The surface this binder covers is made of two helical stretches and their neighboring loops, with nonpolar side chains across the middle and charged ones toward the edges. It belongs to a STAS domain-containing protein from Trebonia sp.

The target sequence is: MNTDPPSTGSDSLAFSVSREAGYAVLSVAGNIDTGTEQRFRDALASVLAHGAPRIVVDLSRVAFMSSAGVGVLMGVRRVLADAGGSLVLASPHGEVAQVLSITGVAEVIPVAASVADAVAALGS

We start from this 65-residue minibinder: MYEFSEENKKARKAYKKFIREGRKAKSVEEFREAYRKVAKGFSPKIKRLLPIAVGVYFEIEALFR

Every structure and every verdict on binding here comes from computation, with no experiment behind it.

The binder's third helix lies along target S67, V70, M74 and V99, its first helix meets target I102 and T103, and its opening loop reaches target V111. Each trial makes substitutions in the best design so far, which we call the parent.

Would swapping the parent for the A11->K variant improve predicted binding? No, it is a large setback. A11, in the binder's first helix, sits against target I102, and with lysine there the binder cannot be placed reliably on the target. A spot that suits a methyl group probably has little room for a long, charged side chain.

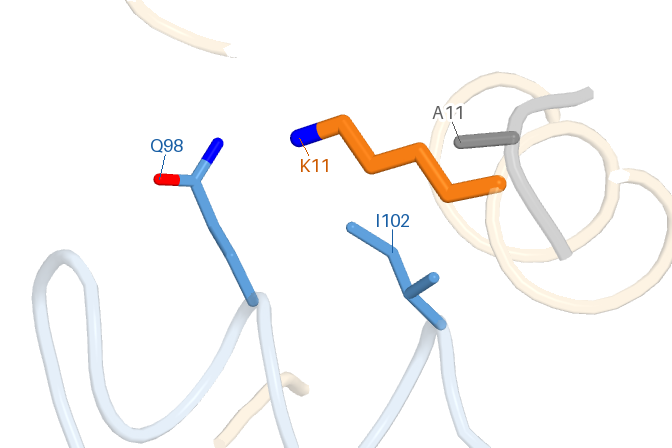
A11->K is laid onto the parent's pose near target Q98 and I102, with the old side chain gray, the new one orange and target residues blue. The close-ups each come from a single predicted structure, whose polar contacts are dashed; a bond that most other predictions lack is treated as absent in the text.

Is the variant with M1->V, F4->Y and Y15->S predicted to strengthen or weaken binding? To weaken it greatly. In the parent, M1 grazes target V111, F4 rests against target A97, S101 and A106, and Y15 covers target I102 and T103. The variant has no dependable bound structure. Losing the ring at position 15 is a plausible cause, but this trial cannot separate the substitutions.

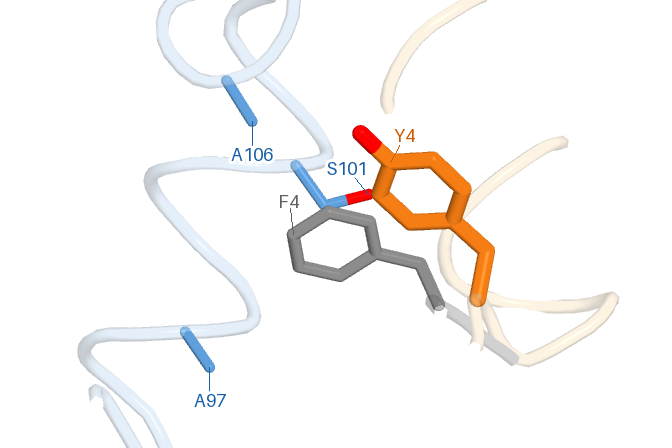
F4->Y is laid onto the parent's pose beside target A97, S101 and A106.

Assuming the I52->S variant were built, would it beat the parent at binding? Probably not; it is predicted to fall short. I52, in the binder's third helix, lies against target F64 and V99. Serine is small and polar, so it presumably leaves those greasy side chains poorly covered, and the binder's placement becomes uncertain.

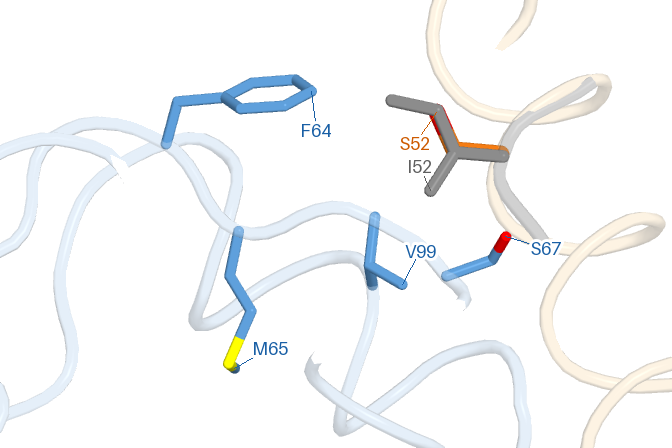
I52->S is shown with target F64, M65, S67 and V99.

Briefly, what do R12->N, L49->N and G55->S do to predicted binding? They impair it badly. Binder R12 lies across target I102 to G104, hydrogen-bonds to the backbone of T103 and forms a salt bridge with E107. Binder L49 meets target E95, Q98 and V99, while G55 just brushes target S67. No convincing complex emerges afterward. Asparagine has neither arginine's reach and charge nor leucine's nonpolar surface, so either loss could matter.

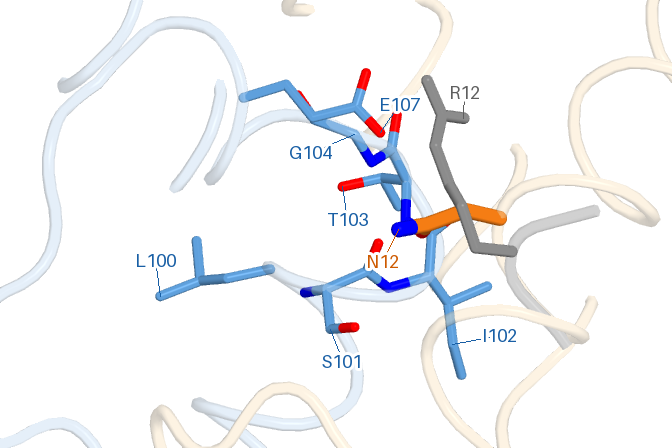
R12->N is laid onto the parent's pose near target I102, T103, G104 and E107.

Does the variant with G55->P, E59->P and L63->F gain or lose affinity? It is expected to lose a great deal. The parent's E59 touches target S67 and A68, and its L63 meets target M74 and G75, with a backbone hydrogen bond to R78. The variant's position is too uncertain to read contacts from. Proline lacks the amide hydrogen that a helix uses, so two of them probably distort the third helix, whatever the phenylalanine does.

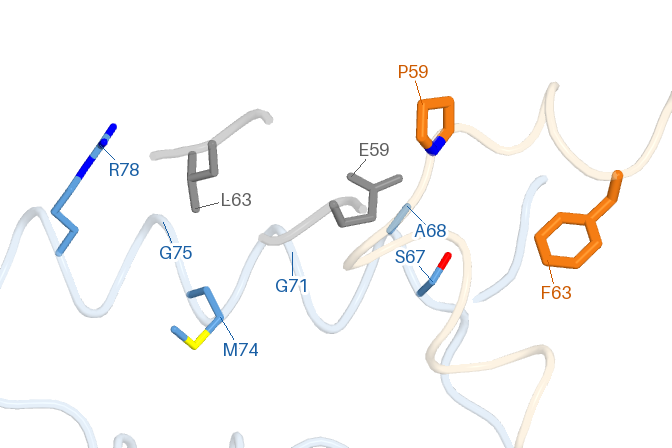
L63->F and E59->P are laid onto the parent's pose by target S67, A68, M74, G75 and R78.

Would trading the parent for a variant with F4->R, A53->G and F64->M improve our prospects? No, the prediction is a severe setback, with no trustworthy arrangement of the pair. Arginine brings charge to where binder F4 meets target A97, S101 and A106. Glycine may loosen the third helix where A53 skims target I102 and T103, and methionine replaces a ring resting on target M74 and R78. We cannot apportion the blame.

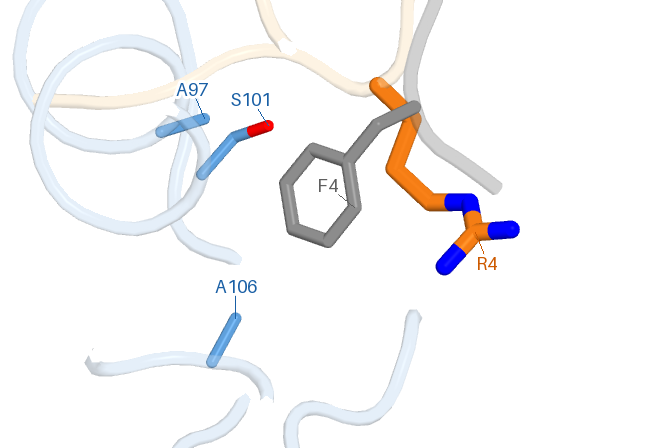
F4->R is laid onto the parent's pose beside target A97, S101 and A106.

Are M1->W, L63->Y and F64->Y together predicted to strengthen or weaken binding? To weaken it. Where binder M1 only grazes target V111, tryptophan spreads over V88, P110, V111, A112 and A121, and binder Y2 gains a backbone hydrogen bond to V111. At the other end, binder Y64 trades contact with target R78 for a hydrogen bond to R77. Binder position 63 loses its hydrogen bond to R78, and both it and I60 leave target M74. Those losses may outweigh the gains.

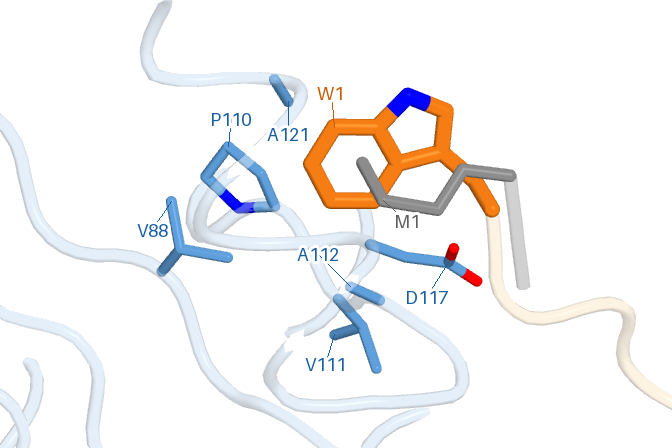
M1->W is shown with target V88, P110, V111, A112 and A121.

If we built the variant with N8->I and F64->N, would it outbind the parent? Most likely yes, by the prediction, and it becomes the new parent. In the first helix, I8 keeps the contact N8 makes with target Q98 and adds I102, a natural partner for a nonpolar side chain. Binder N64 gives up target M74 and hardly reaches R78. Elsewhere, binder I52 gains target S67 and binder E59 gains target G71, while the opening loop loses contacts. Better cover for I102 is an appealing explanation, though neither substitution is tested alone.

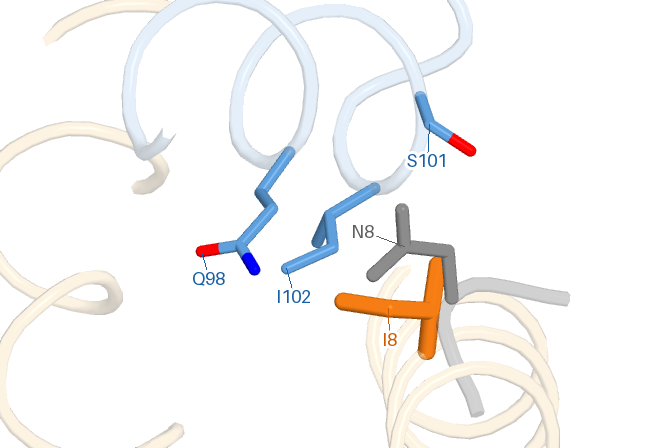
N8->I is shown with target Q98, S101 and I102.

In short, how do Y2->L, F4->M and Y15->F affect modelled binding? They improve it, and all three pass into the next parent. Binder Y2 and F4 have by now no stable hold, whereas L2 settles against target A97, A106 and V111, and M4 reaches target S101. Binder M1 also gains a backbone hydrogen bond with V111. F15 retains target I102 and T103, suggesting that the hydroxyl is dispensable. The reattached loop may explain the gain, but credit belongs to the set.

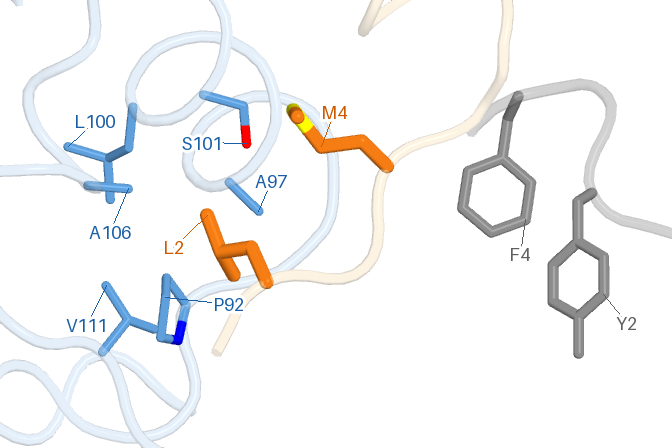
Y2->L and F4->M are shown near target A97, S101, A106 and V111, with the old binder laid onto the new pose.

Is affinity gained or lost with R48->K, G55->T and E59->D? Predicted affinity falls sharply, and the binder finds no reliable seat. In the parent, R48 forms a salt bridge with target E95, G55 lies just beside target S67, and E59 meets target S67, A68 and G71. Lysine and aspartate preserve charge but change reach, while threonine adds a branched side chain that may crowd S67. Any of these could spoil the fit.

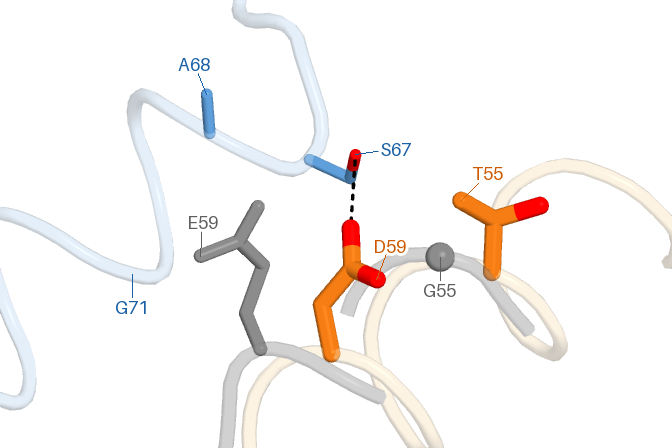
E59->D and G55->T are shown with target S67, A68 and G71.

Would replacing the parent with a variant carrying L2->I, R48->L and E59->A be an improvement? No, computed binding suffers a major setback. Binder I2 keeps target V111 but drops A97 and A106, and the backbone hydrogen bond from binder M1 disappears. L48 cannot form the salt bridge to target E95, and A59 scarcely reaches target S67 and G71. The interface thins in several places, so the cost may be shared.

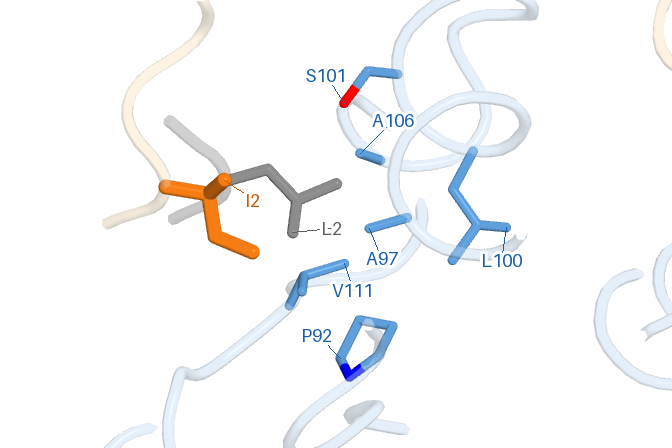
L2->I is shown with target A97, A106, V111 and their neighbors.

Is I60->K predicted to strengthen or weaken binding? To weaken it drastically. I60, in the binder's third helix, leans on target M74, and the lysine variant yields no credible docked structure. The likely difficulty is pressing a charge against nonpolar methionine, which cannot make up for the water that charge must shed.

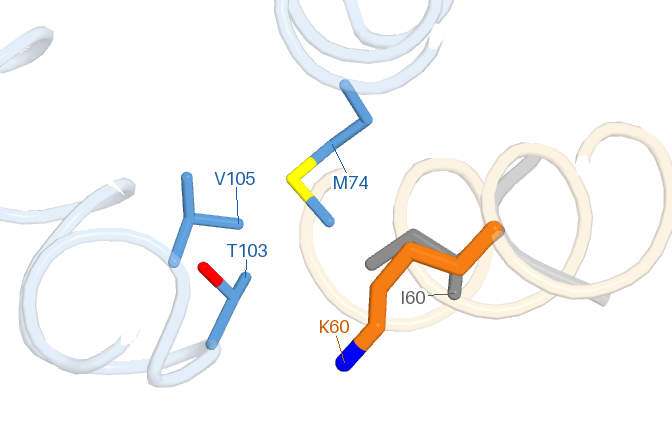
I60->K is laid onto the parent's pose near target M74, T103 and V105.

Supposing we made the variant with R12->K, L49->A and G55->A, would it beat the parent? Probably not; its computed binding falls far short. Binder K12 keeps the salt bridge to target E107 and contact with I102, but loses G104 and arginine's hydrogen bonds to the target backbone. A49 only skims target E95, Q98, V99 and I102, which leucine covers, and A55 brushes target S67 much as glycine does. Other contacts shift too, with binder I8 leaving target I102 and binder L63 leaving target M74. Preserving charge is apparently not enough to carry this combination.

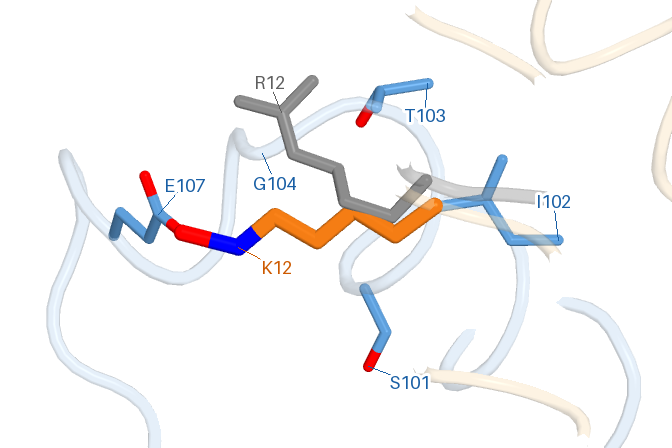
R12->K is shown with target I102, T103, G104 and E107.

Briefly, what does I19->T do to predicted binding? It improves it, and the variant becomes the parent. Neither residue at this first-helix position makes lasting contact with the target. Elsewhere, binder F42 gains target I102 as binder L49 loses it, and binder R48 now also lies against target E95. A small resettling of the helices is possible, but the contacts do not establish the reason.

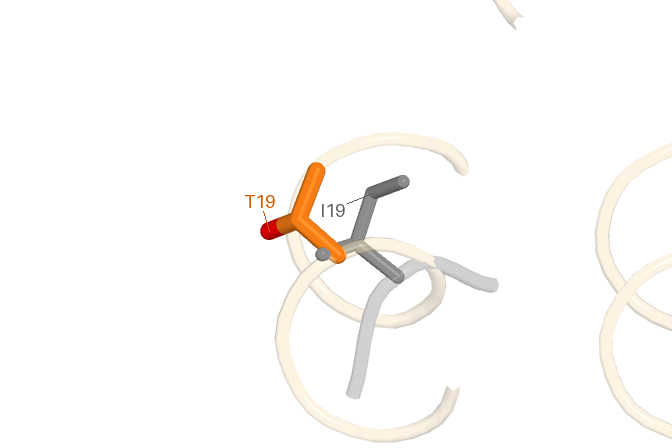
I19->T is shown with no target residue close enough to draw.

Does the M1->V variant gain or lose affinity? Neither; predicted affinity stays about the same, so the parent keeps methionine. Both residues make the same backbone-to-backbone hydrogen bond with target V111, which probably explains why the side chain matters little in this exchange.

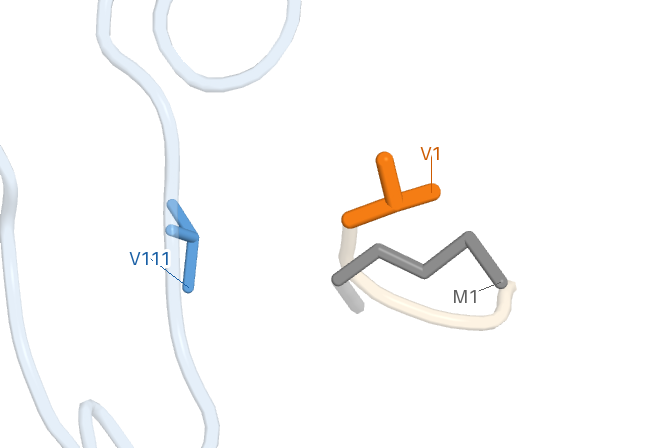
M1->V is shown with target V111.

Would swapping in I8->L and L49->N improve on the parent? No, it is a large predicted setback. Binder L8 meets target Q98 and I102 just as isoleucine does. Binder N49 hydrogen-bonds to target Q98 and still touches V99, but gives up leucine's snug fit against E95 and Q98. That points toward position 49 without proving it, since a new hydrogen bond need not repay lost nonpolar contact.

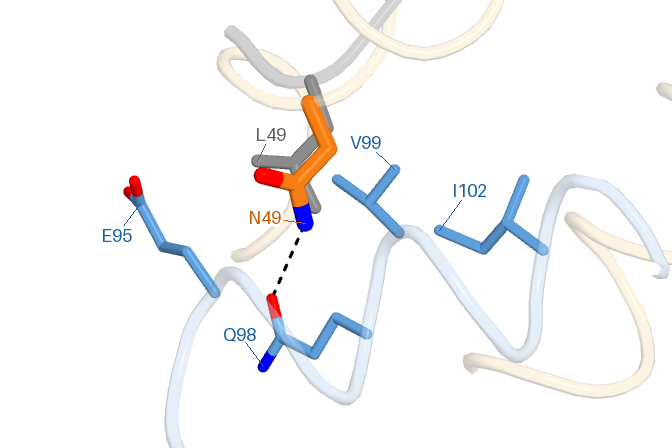
L49->N is shown with target E95, Q98, V99 and I102.

Are K26->D, K45->R and R65->N predicted to strengthen or weaken binding? To weaken it, so the parent stands. All three are binder loop positions with no persistent target contact, and afterward only R45 so much as grazes target Q98. The contacts do not explain this result, though the binder's more negative net charge might contribute.

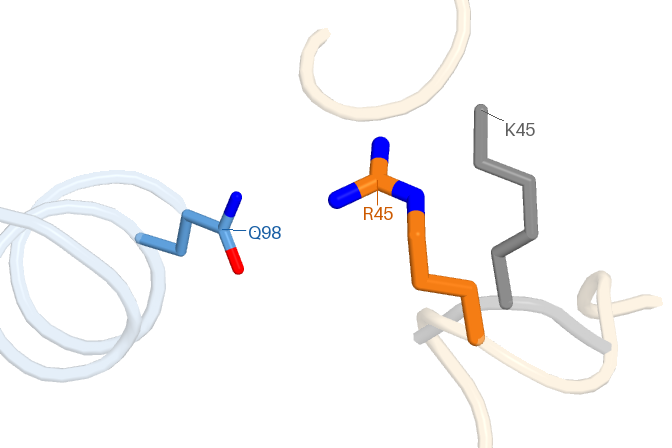
K45->R is shown with target Q98.

The best design overall carries Y2->L, F4->M, N8->I, Y15->F, I19->T and F64->N. It is predicted to bind far better than the starting design, and its interface is modelled with confidence.

Its sequence is: MLEMSEEIKKARKAFKKFTREGRKAKSVEEFREAYRKVAKGFSPKIKRLLPIAVGVYFEIEALNR

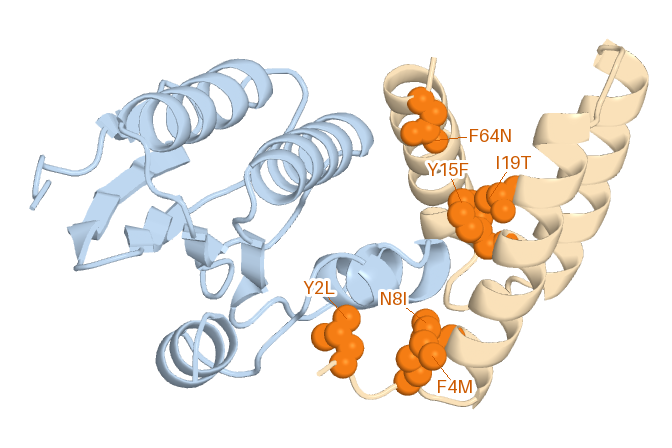
The whole final complex is shown with the target pale blue, the binder pale orange and the side chains that differ from the start as orange spheres.

So what does this target want from a binder? The predictions favor a nonpolar collar around target I102, made of binder I8, a small A11, and the rings of F15 and F42. Along the third helix they favor aliphatic side chains: L49 and I52 over target V99, V56 by target V70, and I60 and L63 over target M74. Single substitutions support the choices at 11, 52 and 60, while the others rest on combined trials or on contacts alone.

Toward the edges, the favored design pairs binder R12 with target E107 and binder R48 with target E95, and keeps E59 beside target S67. Its opening loop holds target V111 through L2 and the backbone of position 1. Away from the interface threonine is favored over isoleucine at 19, and the binder can do without a ring at 64.

The predictions argue against lysine at binder positions 11 and 60 and serine at 52. With less certainty, they also argue against a small or polar residue at 49, prolines in the third helix, and shortening the charged side chains at the edges, even when their charge is kept.